The target was a lipocalin-like domain-containing protein from Hymenobacter.

Target sequence: MPRTIYLFLLSLLVFCSACKKEKEEAKPAPALEGRWEYKSTTEYTYDANGKVVSQKESVNPDPYHMDITTTTLTYIDARTNQPESYPSNIKREGDILYFLPGTSTKGQILNLTEHTLTLRYDNRWGNPGAALLYAFDEHYVR

Starting nanobody, numbered sequentially rather than by an antibody scheme: QVQLVESGGGLVQPGRSLRLSCAASGYSIRFFPAAWYRQAPGKQRELVASIFSSGNAIYADSVKGRFTISRDNGKNTVYLQMNSLKPEDTAVYYCNVFAGGYWGQGTQVTVSS

The two are predicted to dock like this:
């Protein structure tokens, strides 16, 4: 009785280790598409060596949602639920989100989960060869 | 259609001031950062000033204390007040609003004695 229980528990430990190796392919990647609620902005400035010299939290005083499809991004006034612009045409390539036309205006997807999105932008959208001077992270939830 | 129209450029003597305007149509600028860039002949386009949607502003070192970026969301317009102008400020000035790949056609500023 005691030796059989001991072997059974040891067998369970080995089986649990095999369970930990079970595949991670079953979980689908979180969708970028949908409606995102704007929450806050983190503003960064940089020195000549690319080191952060200031970091400041801020909130756009006008609350908004961001509606993303596979090809468009639209800003919606959260108080009126009305579009505030024509949709921007977008193209996603991995963790880069291009705002068309052209390729100089882009954001980087720093974080995307089921419920959170962080998009990073920086001053190089006007000149991709420029030195980095500032960046901002827009934080969204759903 | 989205359009950005820069105005207020011209020929001025050193030490004088100009105010540039960038009027947007086809979308609201209030959700976006905006920026002024400039390009002198034979040089790369460079950032002059940017304003976050929060109202915080960033300036290139060459213009700090002389230039002020501002915005009026009610008029859907971004401004650049340029004081104490120098010959090295001579360039075409472009505005950009981060809502997409939209640029104005630029306005020429020439500072010469």
């Amino acid at each position: 009785m005691p030796r059989t229980i001991y072997l059974f528990l040891l067998s369970l430990l080995v089986f649990c280790s095999a369970c930990k190796k079970e595949k991670e392919e079953a979980k689908p990647a979180p969708a970028l598409e949908g409606r995102w609620e704007y929450k806050s902005t983190t503003e960064y400035t940089y020195d000549a060596n690319g080191k952060v010299v200031s970091q400041k939290e801020s909130v756009n005083p006008d609350p908004y949602h961001m509606d993303i499809t596979t090809t468009t991004l639209t800003y919606i006034d959260a108080r009126t639920n009305q579009p505030e612009s024509y949709p921007s045409n977008i193209k996603r390539e991995g963790d880069i989100l291009y705002f068309l036309p052209g390729t100089s205006t882009k954001g980087q997807i720093l974080n995307l989960t089921e419920h959170t999105l962080t998009l990073r932008y920086d001053n190089r959208w006007g000149n991709p060869g420029a030195a980095l001077l500032y960046a901002f992270d827009e934080h969204y939830v759903r | 259609q989205v359009q950005l129209v820069e105005s207020g450029g011209g020929l001025v003597q050193p030490g004088r001031s100009l105010r540039l305007s960038c009027a947007a149509s086809g979308y609201s600028i209030r959700f976006f950062p905006a920026a002024w860039y400039r390009q002198a002949p034979g040089k790369q386009r460079e950032l002059v000033a940017s304003i976050f949607s929060s109202g915080n502003a960033i300036y290139a070192d060459s213009v700090k204390g002389r230039f002020t970026i501002s915005r009026d969301n009610g008029k859907n317009t971004v401004y650049l007040q340029m004081n104490s102008l120098k010959p090295e400020d001579t360039a075409v000035y472009y505005c950009n609003v981060f809502a997409g790949g939209y640029w104005g056609q630029g306005t020429q500023v020439t500072v010469s004695s």

All structures and mutational effects described here were inferred from computer predictions, not measured.

The first candidate changed Ser54 to Lys in CDR2, and Gly100 to Thr and Gly101 to Lys in CDR3. Ser54 had hydrogen-bonded to the target's Glu43, while both glycines grazed its Phe99 and Thr105. The starting design, which served as the reference, was predicted to remain by far the better binder. The candidate could not be placed reliably on the target, so no contacts explained the loss.

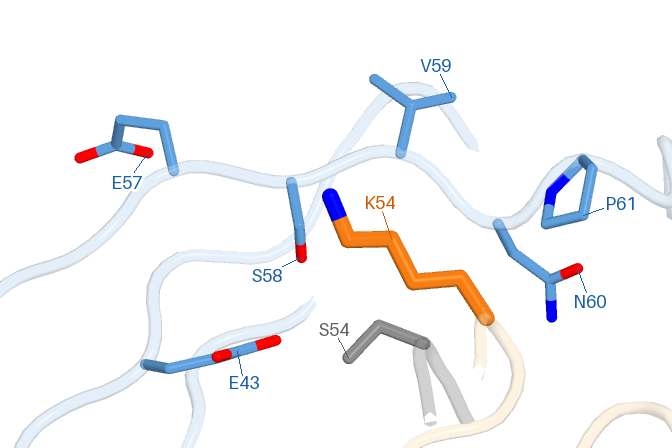
Ser54 to Lys near the target's Glu43 and Ser58, with the old side chain gray, the new one orange and target residues blue. Only one of the repeated predictions is pictured each time, with dashes for its possible hydrogen bonds; the description keeps to bonds found in a majority of the models.

Next came Ser28 to Thr in CDR1, Ser53 to Tyr in CDR2 and Tyr102 to Phe in CDR3. Ser28 had shared a backbone hydrogen bond with the target's Glu84, Ser53 had rested on its Asn60, and Tyr102 had no stable partner. Predicted binding trailed that of the reference. Tyr53 gained hydrogen bonds to the target's Tyr38, Thr41 and Asn60, but Thr28 lost the backbone bond and the binder's Asn56 released Glu43, which perhaps outweighed the gains.

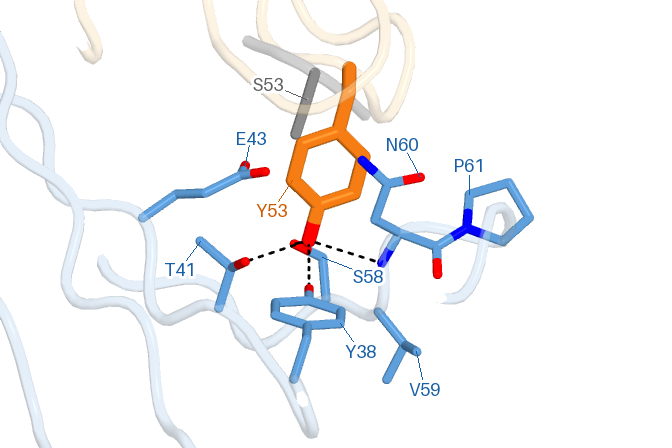
Ser53 to Tyr among the target's Tyr38, Thr41 and Asn60.

Another candidate combined Ser50 to Asp in CDR2 with Phe98 to Arg and Ala99 to Asp in CDR3. On the target, Ser50 had hydrogen-bonded to Tyr134, Phe98 had lain against Thr105, Tyr121, Trp125 and Phe136, and Ala99 had bonded through its backbone to Ser88. Relative to the reference, the modelled interaction was weaker. Asp50 kept its bond, but both CDR3 residues largely disengaged, suggesting that charges suited this aromatic patch poorly.

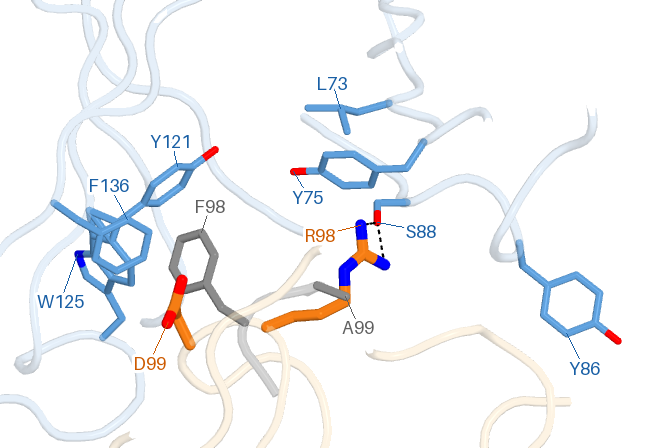
Phe98 to Arg and Ala99 to Asp near the target's Tyr121, Trp125 and Phe136.

Arg30 to Lys, Phe31 to Tyr and Phe32 to His in CDR1 were tried with Ile58 to Leu in CDR2. Arg30 had formed salt bridges with the target's Asp62, Asp77 and Glu84, close to its like-charged Arg79. Both phenylalanines had touched the target's Tyr75, and Ile58 its Thr45 and Tyr134. Predicted affinity rose, and this candidate became the reference. Lys30 kept the Asp77 and Glu84 bridges without crowding Arg79, plausibly easing repulsion. Tyr31 added a backbone bond to the target's Asn60, His32 bonded to its Glu138, and Leu58 reached its Leu133. Ser28 also gained a backbone bond to the target's Ser85. No single mutation could be credited.

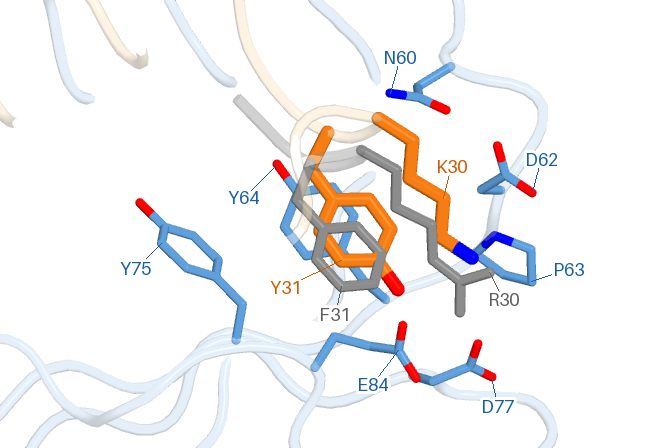
Phe31 to Tyr and Arg30 to Lys beside the target's Asp62, Tyr64, Asp77 and Glu84.

The following candidate carried Tyr27 to Phe, Phe52 to Lys, Ser54 to Lys and Gly101 to Trp. Tyr27 in CDR1 had leaned on the target's Ser85, and Phe52 in CDR2 had covered its Glu43, Thr45, Tyr134 and Phe136. Ser54 had bonded to Glu43, and Gly101 had brushed Thr105 and Trp125. The reference was expected to bind far better. Again no reliable binding mode emerged. Both such cases shared Lys54, casting suspicion on it despite the nearby glutamate, though both also altered Gly101.

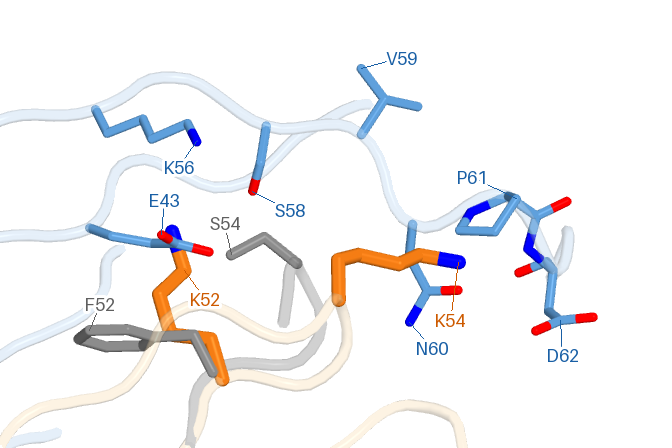
Phe52 to Lys and Ser54 to Lys, overlaid on the earlier pose, near the target's Glu43 and Lys56.

Lys30 to Tyr, His32 to Trp and Ala35 to Leu in CDR1 then accompanied Tyr102 to Trp. Lys30 had held two salt bridges, and His32 had contacted the target's Tyr64, Tyr75 and Glu138. Ala35 and Tyr102 had made only glancing contacts. Computed binding fell far short of the reference. Leu35 reached the target's Tyr134, but Tyr30 kept only Asp62, Trp32 kept only Tyr75, and Trp102 found no partner. Removing the positive charge from an acidic cluster was a likely cost.

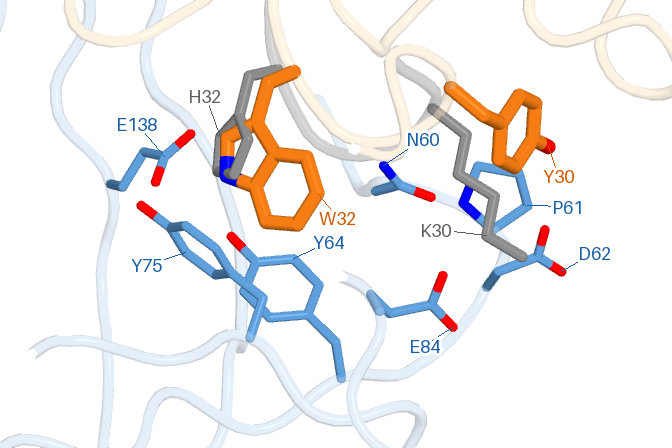
His32 to Trp and Lys30 to Tyr near the target's Asp62, Tyr75 and Glu84.

Tyr27 to Met, Ser28 to Asp and Gly101 to Arg followed. Tyr27 and Ser28 had lain along the target's Glu84 and Ser85, held by Ser28's backbone bonds, while Gly101 had skimmed Thr105 and Trp125. The predicted interaction was much weaker than the reference's. Met27 scarcely reached the target, Asp28 and Arg101 had no lasting contacts, and the binder's Gly26 lost its backbone bond to the target's Tyr86. Repulsion between Asp28 and Glu84 may have loosened CDR1.

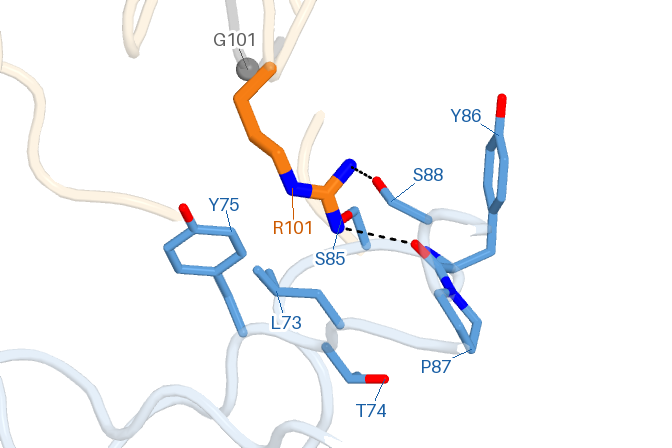
Gly101 to Arg, with the old binder overlaid on the new pose, near the target's Tyr75, Tyr86 and Ser88.

The next set was Phe52 to Met, Ser54 to Gly and Asn56 to Leu in CDR2, plus Phe98 to Ile. All three CDR2 residues had contacted the target's Glu43, the latter two by hydrogen bonds, and Phe98 had met its Tyr121, Trp125 and Phe136. Modelled affinity dropped sharply. Ile98 retained those partners, but Met52 held only Tyr134 and Phe136. Neither Gly54 nor Leu56 had a side chain able to bond to Glu43, and leaving that carboxylate against leucine was probably costly.

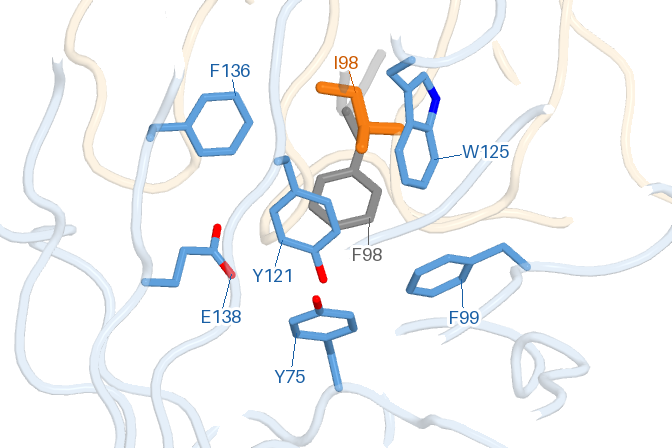
Phe98 to Ile beside the target's Tyr121, Trp125 and Phe136.

One candidate restored Lys30 to Arg and His32 to Phe while changing Leu58 to Asn and Phe98 to Asn. On the target, Lys30 had paired with Asp77 and Glu84, His32 with Glu138, Leu58 with Leu133 and Tyr134, and Phe98 with the aromatic patch. The reference remained the better predicted binder. Arg30 bridged only to Asp62 and again approached Arg79, Phe32 lacked the Glu138 bond, and both asparagines made sparser contacts. Several CDR1 backbone bonds also disappeared, so the cost may have been shared.

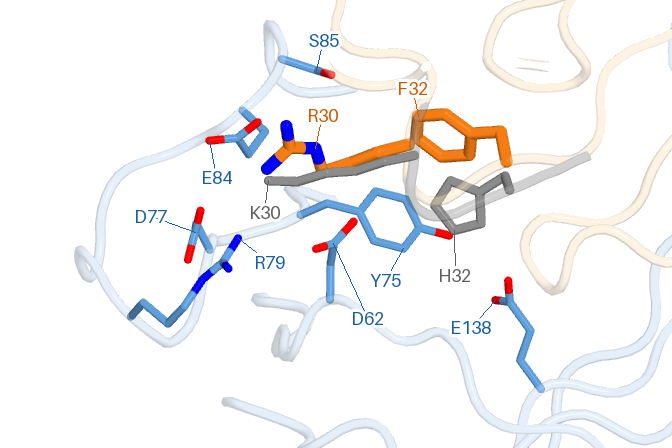
Lys30 to Arg and His32 to Phe near the target's Asp62, Tyr75 and Arg79.

Phe98 to Leu was then paired with Tyr102 to Phe. Phe98 had sat on the aromatic patch, and Tyr102 had just reached the target's Ser88 and Trp125. Predicted binding resembled that of the reference, which was retained. Leu98 still met the target's Tyr121 and Phe136, the binder's Ala99 also reached Tyr121, and Phe102 stayed peripheral. Neither the ring at 98 nor the hydroxyl at 102 seemed essential.

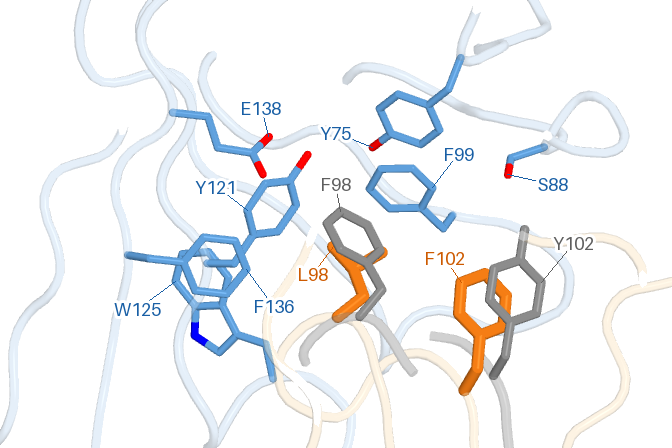
Phe98 to Leu and Tyr102 to Phe near the target's Ser88, Tyr121 and Phe136.

Gly26 to Asp, Tyr27 to Phe, Tyr31 to Phe and Phe52 to Tyr came next. On the target, Gly26 had bonded to Tyr86's backbone, Tyr27 had touched Ser85, Tyr31 had nestled among Asp62, Tyr64, Tyr75 and Glu84, and Phe52 had spanned Glu43 to Phe136. Relative to the reference, the computed interaction weakened. The aromatic swaps preserved most packing, and Tyr52 even bonded to the backbone of the target's Tyr44. Asp26, however, lost the Tyr86 bond, perhaps because an acid was unwelcome near Glu84.

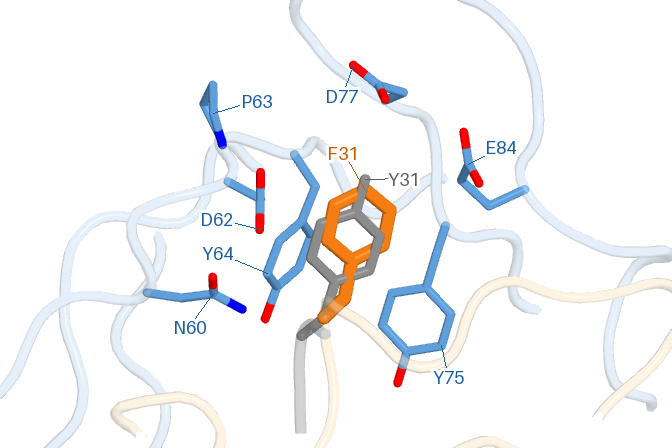
Tyr31 to Phe among the target's Asp62, Tyr64 and Glu84.

The same positions, with those same prior contacts, then received Gly26 to Ala, Tyr27 to Val, Tyr31 to Thr and Phe52 to Leu. Predicted affinity fell steeply. Ala26 touched the target's Tyr86 without the backbone bond, and Val27 still met its Ser85. Thr31 bonded to Glu84 but lost Asp62 and Tyr75, while Leu52 lost Thr45 and Phe136. The smaller side chains probably covered too little of what the rings had buried.

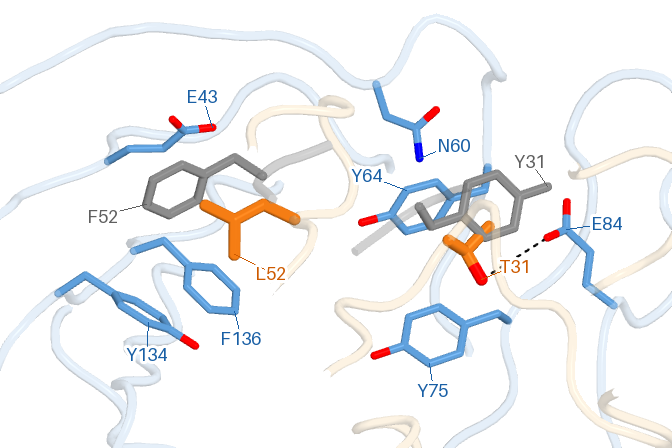
Tyr31 to Thr and Phe52 to Leu near the target's Glu43, Tyr64, Glu84 and Tyr134.

Another candidate changed Pro33 to Leu in CDR1 and Ala57 to Pro in CDR2. Pro33 had rested on the target's Phe136, whereas Ala57 had no regular contact. It was predicted to outperform the reference and replaced it. Leu33 reached both Tyr134 and Phe136, plausibly burying more aromatic surface, although the binder's Tyr31 and His32 each lost a hydrogen bond. Pro57 stayed clear of the target, so any contribution from it was presumably indirect.

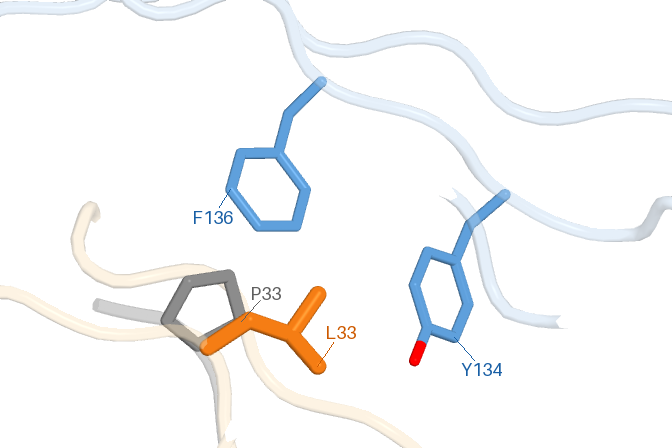
Pro33 to Leu beside the target's Tyr134 and Phe136.

CDR3 then received Phe98 to Asn, Ala99 to Val and Gly101 to Leu. Phe98 had contacted the target's Phe99, Tyr121, Trp125 and Phe136, while the other two had only grazed the surface. Modelled binding surpassed that of the reference, and all three mutations were carried forward. Asn98 gave up the aromatic patch, but Val99 took over the target's Phe136, Leu101 lay against its Phe99 and Thr105, and both made backbone bonds to Thr105. The loop seemed to have found a different grip, which could explain why Asn98 was affordable here.

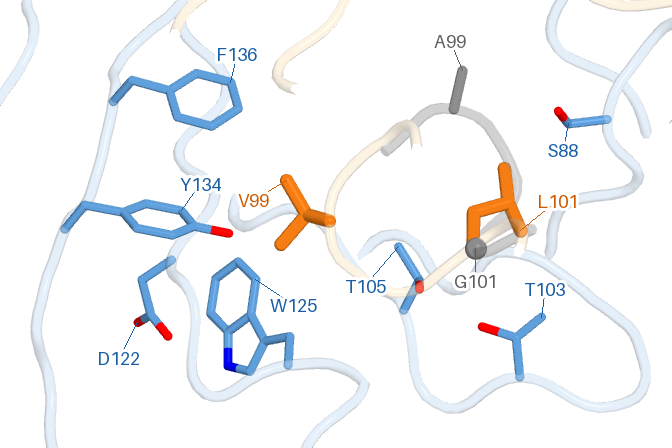
Ala99 to Val and Gly101 to Leu, with the old binder overlaid on the new pose, near the target's Thr105, Trp125 and Phe136.

Tyr27 to Trp, Leu33 to Lys and Leu58 to Phe were also tried together. On the target, Tyr27 had touched Ser85, Leu33 had touched Tyr134 and Phe136, and Leu58 had touched Thr45, Leu133 and Tyr134. The predicted interaction was neither clearly stronger nor weaker, so the reference stood. All three kept their partners, with Trp27 adding Tyr75 and Lys33 a hydrogen bond to Tyr134. These gains were perhaps offset as Val99 left Phe136 and the binder's Gly100 lost a backbone bond to Thr105.

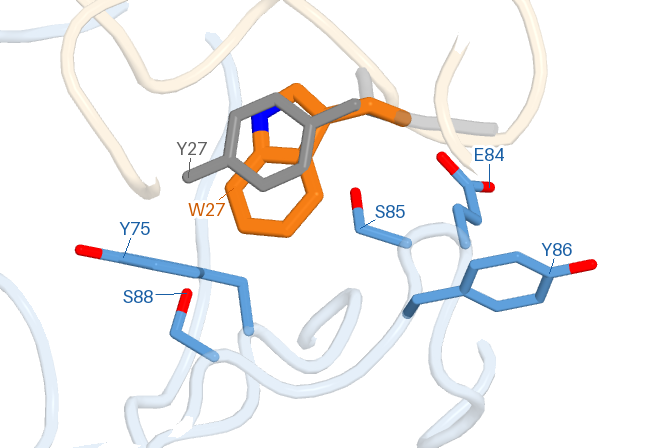
Tyr27 to Trp near the target's Tyr75 and Ser85.

The best design, predicted to bind far better than the start and with a confidently modelled interface, carried Lys30, Tyr31, His32, Leu33, Pro57, Leu58, Asn98, Val99 and Leu101.

Its sequence was: QVQLVESGGGLVQPGRSLRLSCAASGYSIKYHLAAWYRQAPGKQRELVASIFSSGNPLYADSVKGRFTISRDNGKNTVYLQMNSLKPEDTAVYYCNVNVGLYWGQGTQVTVSS

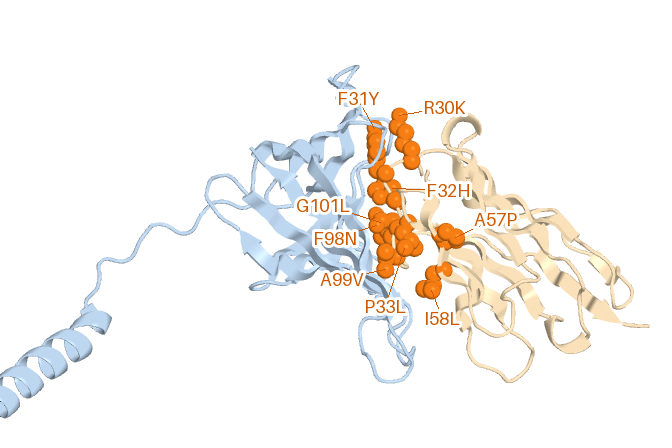
The final complex, with the target pale blue, the binder pale orange and side chains differing from the start as orange spheres.

Overall, the predictions favored Gly26 and Ser28 making backbone bonds along the target's Glu84 to Tyr86 loop, Lys30 facing its Asp77 and Glu84, and an aromatic residue at 31 against its Tyr64 and Tyr75. The target's Leu133, Tyr134 and Phe136 suited nonpolar cover from Leu33, Phe52, Leu58 and the framework's Leu47, while its Glu43 suited the small hydrogen-bond donors Ser54 and Asn56. In CDR3, the preferred arrangement had aliphatic residues at 99 and 101 and backbone bonds to the target's Thr105, with no ring needed at 98. Candidates fared worse with acids at 26 or 28, lysine at 54, replacements for Phe52 or charges in CDR3, though each of these came with other mutations and none was isolated as the cause.